# Reading an antibody interface with a VOC domain-containing protein

The starting design is an antibody Fv modelled against a VOC domain-containing protein. Its heavy chain (HC) lies mostly across two helices, and its light chain (LC) reaches the neighbouring loops and strands.

Target: MVATVRHITVDCANAYELARFWSEVTGWPISDQDEPGDAEVLLEAPAPMPGMLFIQVPEGKHSEPRTGRRIHLDVIPTDRTRDEEVERLKGIGAAGYEDHRKPDGTGWVTMADPEGNLFCVERSAAERA

Starting design: VH: EVQLVQSGAEVKKPGASVKVSCKASGYTFTYYAMHWVRQAPGQGLEWIGGIIPLLGRTIYRRKFQGRVTMTADTSTSTVYMELSSLRSEDTAVYYCARQYSFDFDYWGQGTLVTVSS VL: DVQVTQSPSSLSASVGDRVTITCRSSQSLEVIPGLYALSWYLHKPGKAPQLLIYEASTRASGVPDRFSGSGSGTDFTLTISSLQPEDFATYYCMQLHFMKATFGQGTKVEIK

This is the structural model for those sequences.
Amino acid sequence: MVATVRHITVDCANAYELARFWSEVTGWPISDQDEPGDAEVLLEAPAPMPGMLFIQVPEGKHSEPRTGRRIHLDVIPTDRTRDEEVERLKGIGAAGYEDHRKPDGTGWVTMADPEGNLFCVERSAAERA
Amino acid sequence: EVQLVQSGAEVKKPGASVKVSCKASGYTFTYYAMHWVRQAPGQGLEWIGGIIPLLGRTIYRRKFQGRVTMTADTSTSTVYMELSSLRSEDTAVYYCARQYSFDFDYWGQGTLVTVSS
Amino acid sequence: DVQVTQSPSSLSASVGDRVTITCRSSQSLEVIPGLYALSWYLHKPGKAPQLLIYEASTRASGVPDRFSGSGSGTDFTLTISSLQPEDFATYYCMQLHFMKATFGQGTKVEIK
Repeated sequence: MVATVRHITVDCANAYELARFWSEVTGWPISDQDEPGDAEVLLEAPAPMPGMLFIQVPEGKHSEPRTGRRIHLDVIPTDRTRDEEVERLKGIGAAGYEDHRKPDGTGWVTMADPEGNLFCVERSAAERA
Repeated sequence: EVQLVQSGAEVKKPGASVKVSCKASGYTFTYYAMHWVRQAPGQGLEWIGGIIPLLGRTIYRRKFQGRVTMTADTSTSTVYMELSSLRSEDTAVYYCARQYSFDFDYWGQGTLVTVSS
Repeated sequence: DVQVTQSPSSLSASVGDRVTITCRSSQSLEVIPGLYALSWYLHKPGKAPQLLIYEASTRASGVPDRFSGSGSGTDFTLTISSLQPEDFATYYCMQLHFMKATFGQGTKVEIK
């Protein structure tokens, strides 16, 4: 028997606000048990997806690029293009970090969330076809 | 070609409410948070709050919590700000502004709200 | 909550002068190394505010080269290298983090 992934857990400086940002990215609701100021905030995913758990820690947010990436999220838009999703995410407080798009339309954009966690926005399923 | 067009000037009595509109065009309305900022006579710019139209989530400055309500109508690409229990100190020009990353890149023309007896 | 404080509150300068306005935040505005959530606006009476500088140092589209932004961490500067008659205005810095904005109190620049 194998294990299952229960949560993708993010150590952070402000658990509720970072969960709110990722709720806008994914459409997943913040657990109704969690309130602003709570040190642990759960973003509930529809099955079979693991949820995201934001845990406020004393060291807070840290500038990540110096230590190298170990794990990051790749997201794909469901009803829009990669480039439209990049714009939407900037409209809600993300920043571009590195542009890996190519002239032929392939590639991705590495973005930073409001605490500087890097993630990638990839082409939609429709764009890959 | 991005435009934010606000409703016209209003004169209100103390204790009333005011609802200011901001109609967006030239971009995908649901992609960007919209904010409201005011400037009272002789004062600086003051942030009131914001709304993310896609899911209707709002964030208000604590000073306005309980007196302000922001809504968005995605069918008309319009955001609204309603401020209740008006006082003379609420006399100001009210602006809507579109968020992009960490800044406000486009602004409405402003709406003068005058609160007087 | 993040506070931002501008200095000076007002200044008078002649056309052609170099003008420097400072903005100090109560917390670091660094999102990732080298990227700062600090912007500068120009505001004239009867007009909407106009974005001049974003991410501390990047000029917005259409903004003349005489405007530049610099700084890091908690200390930021707007420089107008050669003041023009149309630069008479009030200037604001702003931080925006987690959908919450804070403006500095403003710096009124008078030409004379």

Numbering is sequential along each chain. Binder residues carry HC or LC, and all others are the target's. All structures and binding changes here are computed, not measured.

HC Y31, Y32 and Y100 line the target helix bearing E84, E87, R88 and K90, while HC I52, L55 and R57 surround E24 on the other helix. LC F98 nestles among N14, E17, L18, P114 and E115. Each design is compared with its parent, the best so far.

## HC S to D at position 101, LC F to R at position 98

What verdict describes the predicted effect on binding?

Result: Decline, a large one. In the parent, HC S101 hydrogen-bonds to the backbones of K90 and A94, and LC F98 covers nonpolar L18 and P114. The variant cannot be placed reliably. Either new charge could be costly to bury, and the parent stays.

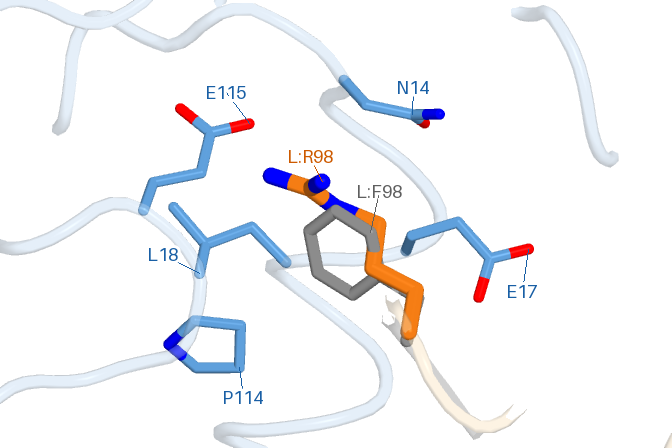
LC F (gray) to R (orange) at position 98, overlaid on the parent's pose, with target N14, E17, L18, P114 and E115 in blue. Dashes in these pictures mark polar contacts in a single prediction; the description keeps to bonds found in a majority of the models.

## HC R to Y at position 57, LC P to M at position 33

Is this binder predicted to become less sticky?

Result: No, about equally sticky. HC Y57 trades arginine's S23 hydrogen bond and E24 salt bridge for bonding and packing with R20, while LC M33 gives up proline's contact with R66. Other contacts come and go, perhaps balancing out. Neither replacement is kept.

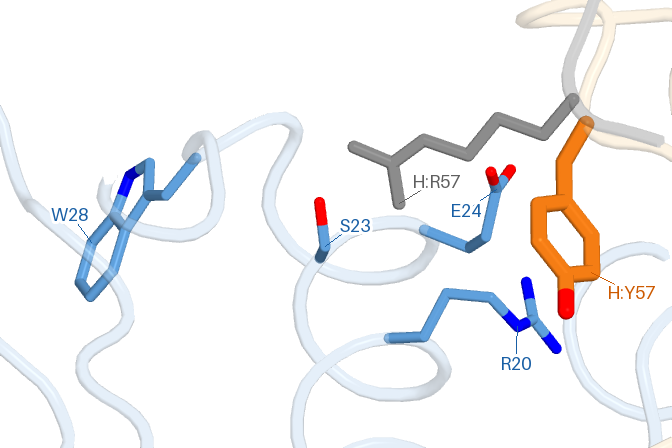
HC R to Y at position 57, with R20, S23 and E24.

## HC S to T at position 101

Is predicted binding stronger or weaker?

Result: Stronger. Threonine keeps the backbone hydrogen bond with K90, loses the bond to A94, and now rests against K90. Its extra methyl group probably improves the fit. This becomes the parent.

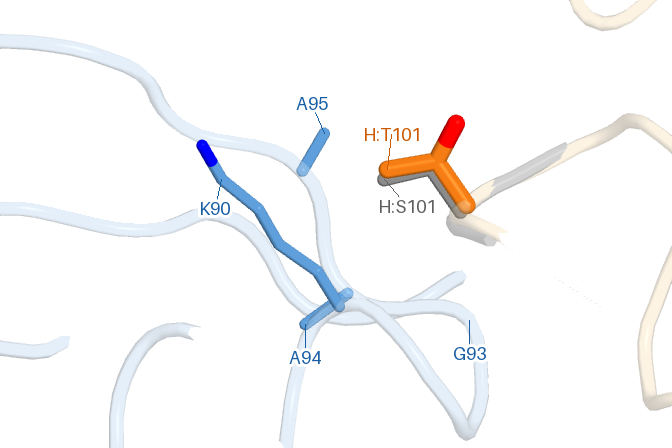
HC S to T at position 101, with K90, G93, A94 and A95.

## LC E to Y at position 30, LC K to Y at position 100

What is the computed binding consequence?

Result: Improvement. LC Y30 loses a backbone hydrogen bond to K61 and only grazes S63. LC Y100 exchanges the E17 salt bridge for a hydrogen bond and packing. Either could be responsible, and both carry forward.

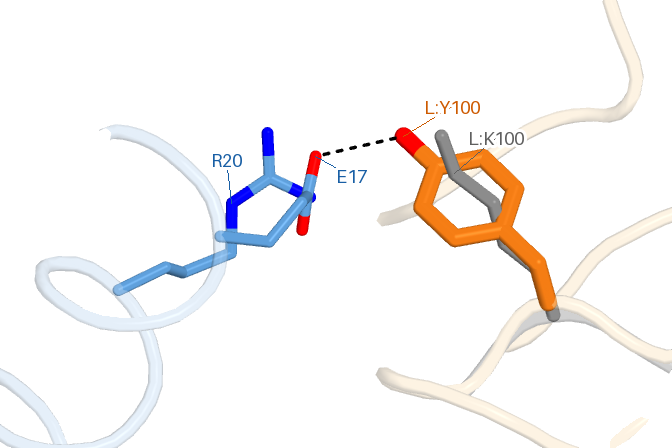
LC K to Y at position 100, with E17 and R20.

## HC R to W at position 57, HC Y to D at position 100

Should we expect a less sticky binder?

Result: Yes, less sticky in the prediction. HC W57 touches R20, E24 and I30 and hydrogen-bonds to E24, but the salt bridge is gone. HC D100 loses tyrosine's hold on E87 and scarcely reaches K90, and E87 may repel its negative charge. The parent stays.

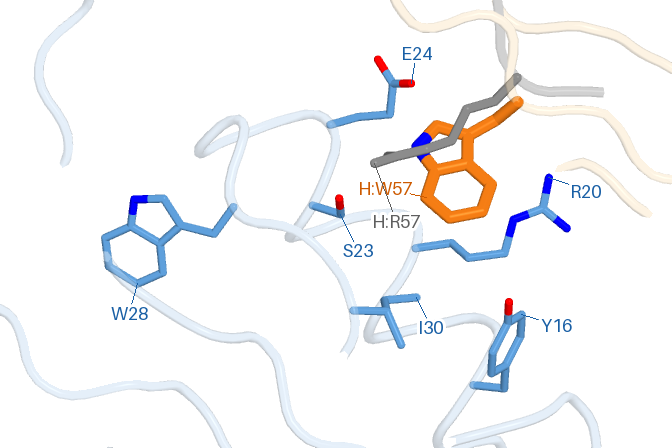
HC R to W at position 57, with R20, E24 and I30.

## HC I to K at position 52

Which fits the modelled binding: stronger or weaker?

Result: Neither; about equal. Both side chains lie against E24 and I92, suggesting that lysine's hydrocarbon stem can stand in for isoleucine. It forms no salt bridge and is not kept.

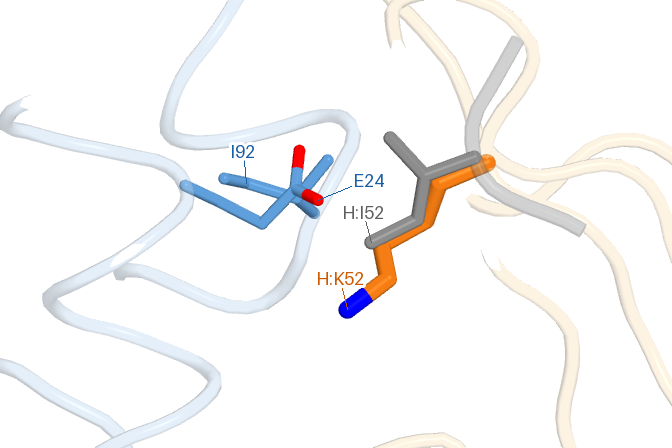
HC I to K at position 52, with E24 and I92.

## HC Q to S at position 99, LC F to Q at position 98

Which word sums up the predicted binding change?

Result: Decline, and a steep one. No dependable pose emerges. Glutamine probably replaces the LC F98 ring poorly against L18 and P114, but HC Q99, which just brushes G91, I92 and G93, may matter too. Both replacements are dropped.

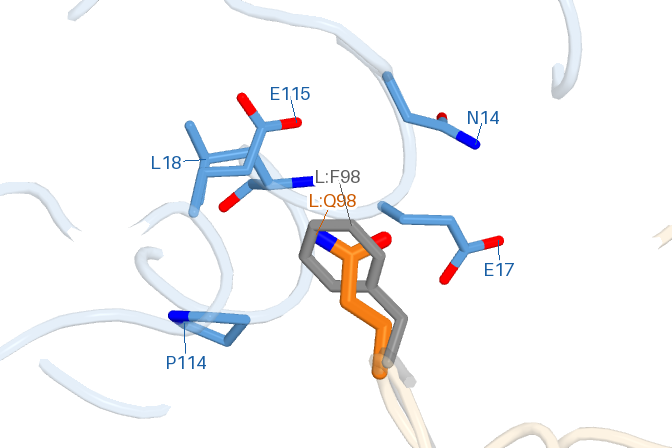
LC F to Q at position 98, overlaid on the parent's pose, with E17, L18, P114 and E115.

## HC R to Y at position 57, HC Q to T at position 99

Does the modelled binder lose stickiness?

Result: Yes, a great deal, and its placement is uncertain. HC R57 and its bonds to S23 and E24 are removed, yet tyrosine was tolerated here in an earlier pairing. Suspicion therefore falls on losing HC Q99, which may support its loop's shape. The parent stays.

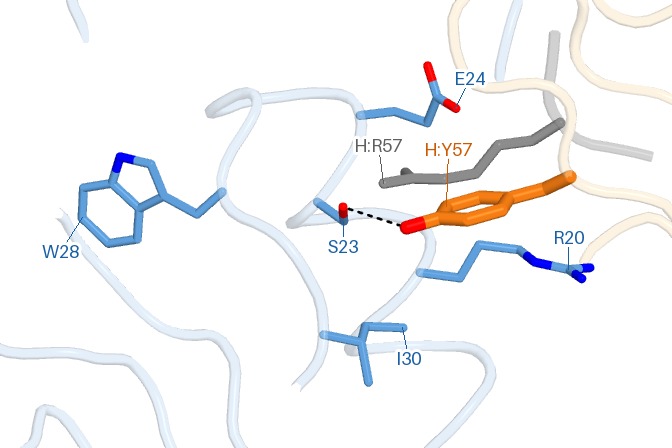
HC R to Y at position 57, with R20, S23 and E24.

## HC Y to E at position 31, LC I to F at position 32

Is binding expected to be stronger or weaker?

Result: Far weaker, as modelled. HC E31 keeps contact with R88 but loses E84, while LC F32 keeps Y97 and adds A112. A carboxylate near acidic E84 and E87 is a plausible cause, though it is not tested alone. Neither is kept.

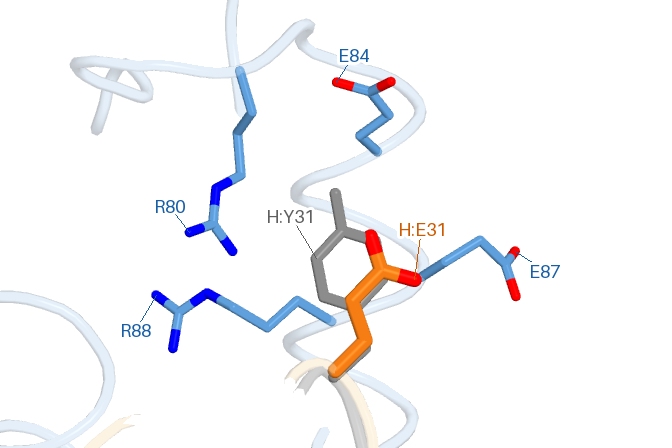
HC Y to E at position 31, with E84, E87 and R88.

## LC I to F at position 32, LC Y to F at position 100

What change in binding is predicted?

Result: None, roughly. LC F32 again adds A112, and LC F100 stays against E17 without tyrosine's hydrogen bond. This tolerance points toward HC E31 as the previous design's problem. The parent remains.

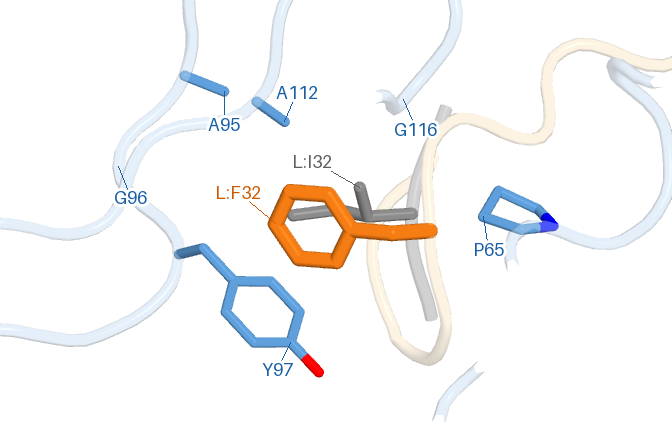
LC I to F at position 32, with Y97 and A112.

## LC Y to S at position 100

Does predicted stickiness fall?

Result: No, it stays about level. Serine loses the hydrogen bond and packing with E17, while LC F98 regains a contact with N14. The tyrosine appears dispensable, but the parent is unchanged.

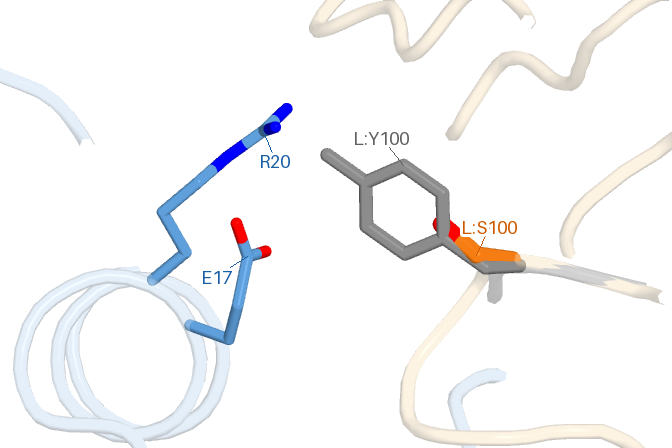
LC Y to S at position 100, with E17 and R20.

## HC L to Y at position 54

Stronger or weaker: which describes the computed binding?

Result: Neither; about equal. Leucine rests on R88, whereas tyrosine only skims D79, and HC L55 loses touch with E24. These contacts seem to contribute little. Leucine stays.

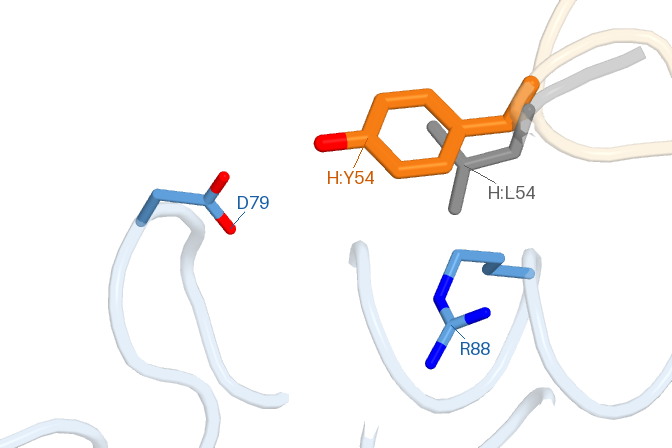
HC L to Y at position 54, with D79 and R88.

## HC Y to F at position 31, LC H to F at position 97

What word captures the expected effect on binding?

Result: None to speak of. HC F31 adds R80 and E87 to its contacts with E84 and R88. LC F97 meets N14 and K61, where histidine only grazed P114. More contact brings no evident benefit, and neither is kept.

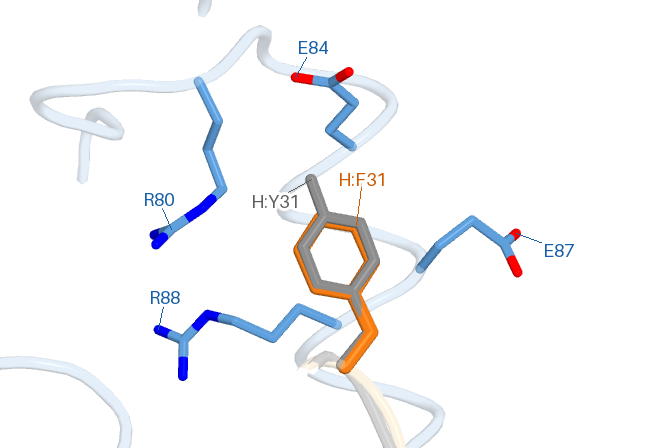
HC Y to F at position 31, with R80, E84, E87 and R88.

## HC Y to F at position 31, HC R to N at position 57

Is this variant predicted to be less sticky?

Result: Yes, less sticky. HC F31 retains E84 and R88 and adds R80. HC N57 hydrogen-bonds to E24 but loses the salt bridge and the S23 bond, and LC Y100 lets go of E17. Since HC F31 was tolerated before, the short, neutral asparagine is the likelier cause. The parent stays.

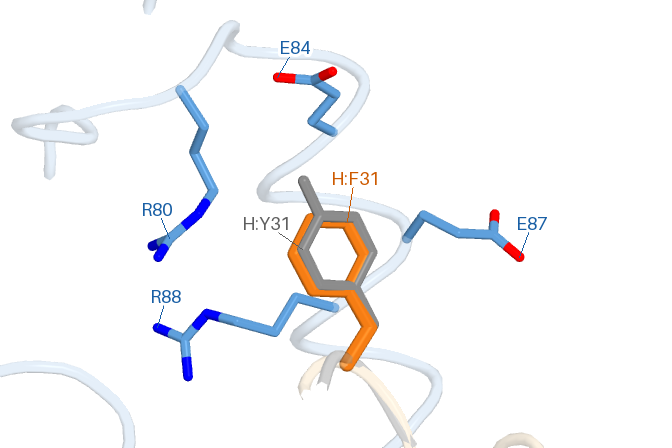
HC Y to F at position 31, with R80, E84, E87 and R88.

## HC L to S at position 55, LC Y to K at position 100

Does modelled binding come out stronger or weaker?

Result: Stronger. HC S55 hydrogen-bonds to E24, which leucine merely leaned on, and LC K100 restores the E17 salt bridge. LC H97 also gains a bond to the P114 backbone. Polar partners plausibly suit both glutamates, though the credit cannot be divided. Both carry forward.

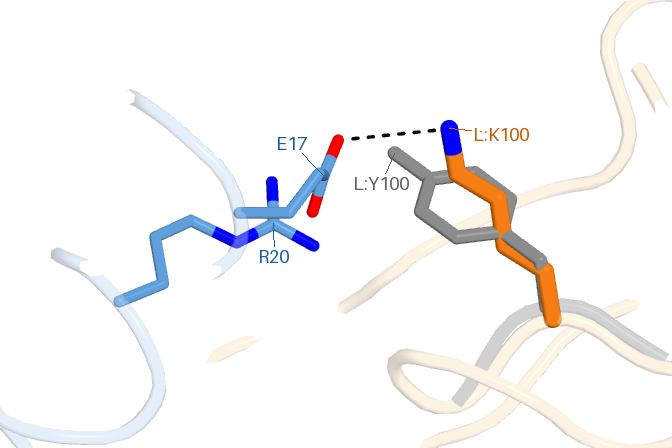
LC Y to K at position 100, with E17 and R20.

## HC D to H at position 103

What is the predicted binding consequence?

Result: Improvement. Neither residue touches the target consistently, so direct contacts do not explain it. Neighbouring HC F102 gains contact with G93, suggesting a loop adjustment, and shedding a negative charge may help near this glutamate-rich site. This becomes the parent.

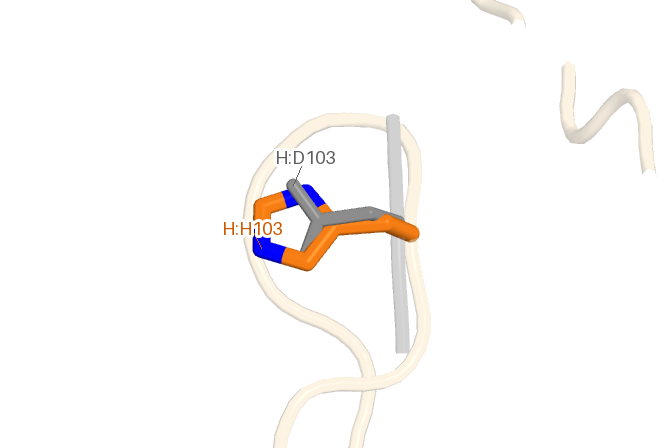
HC D to H at position 103, with no target residue close enough to draw.

## HC Y to F at position 31

Is the binder expected to become less sticky?

Result: No, about equally sticky. Phenylalanine keeps tyrosine's contacts with E84, E87 and R88 and adds R80, so the hydroxyl appears unnecessary. The parent stays.

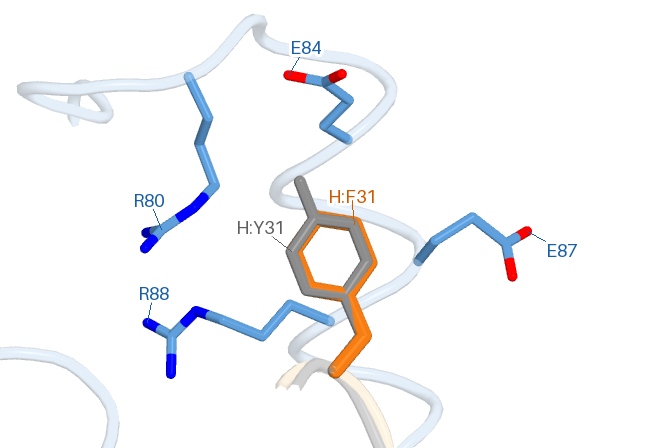
HC Y to F at position 31, with R80, E84, E87 and R88.

## The resulting design

Best overall: VH: EVQLVQSGAEVKKPGASVKVSCKASGYTFTYYAMHWVRQAPGQGLEWIGGIIPLSGRTIYRRKFQGRVTMTADTSTSTVYMELSSLRSEDTAVYYCARQYTFHFDYWGQGTLVTVSS VL: DVQVTQSPSSLSASVGDRVTITCRSSQSLYVIPGLYALSWYLHKPGKAPQLLIYEASTRASGVPDRFSGSGSGTDFTLTISSLQPEDFATYYCMQLHFMKATFGQGTKVEIK

It differs from the start by HC L to S at position 55, HC S to T at position 101, HC D to H at position 103 and LC E to Y at position 30. Its predicted binding is far better, and its interface is modelled with confidence.

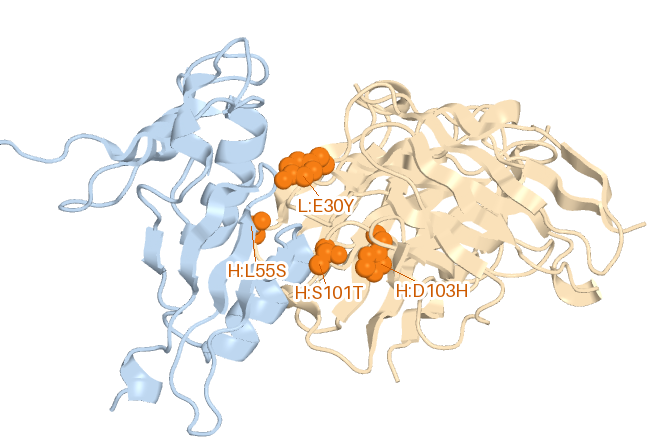
The final complex, with the target pale blue, the binder pale orange and side chains that differ from the start as orange spheres.

## What this target wants from a binder

The predictions favor aromatic side chains along the helix bearing E87: Y or F at HC 31, and tyrosines at HC 32 and HC 100 that hydrogen-bond to E87. Backbone bonds from HC A33 and HC T101 hold G91 and K90, with threonine preferred to serine at HC 101.

Around E24, the favored arrangement is a small hydrogen-bonding residue at HC 55 and arginine at HC 57. On the light chain, it keeps the LC F98 ring against L18 and P114. LC K100 pairs with E17, although that position is permissive, and HC 52 and HC 54 also tolerate the replacements tried.

The predictions argue against acidic residues at HC 31, 100, 101 and 103, polar replacements for LC F98, and shortening HC Q99. Of these cautions, only the one for HC 103, where histidine outperforms aspartate, rests on a single replacement. The rest are inferred from pairs.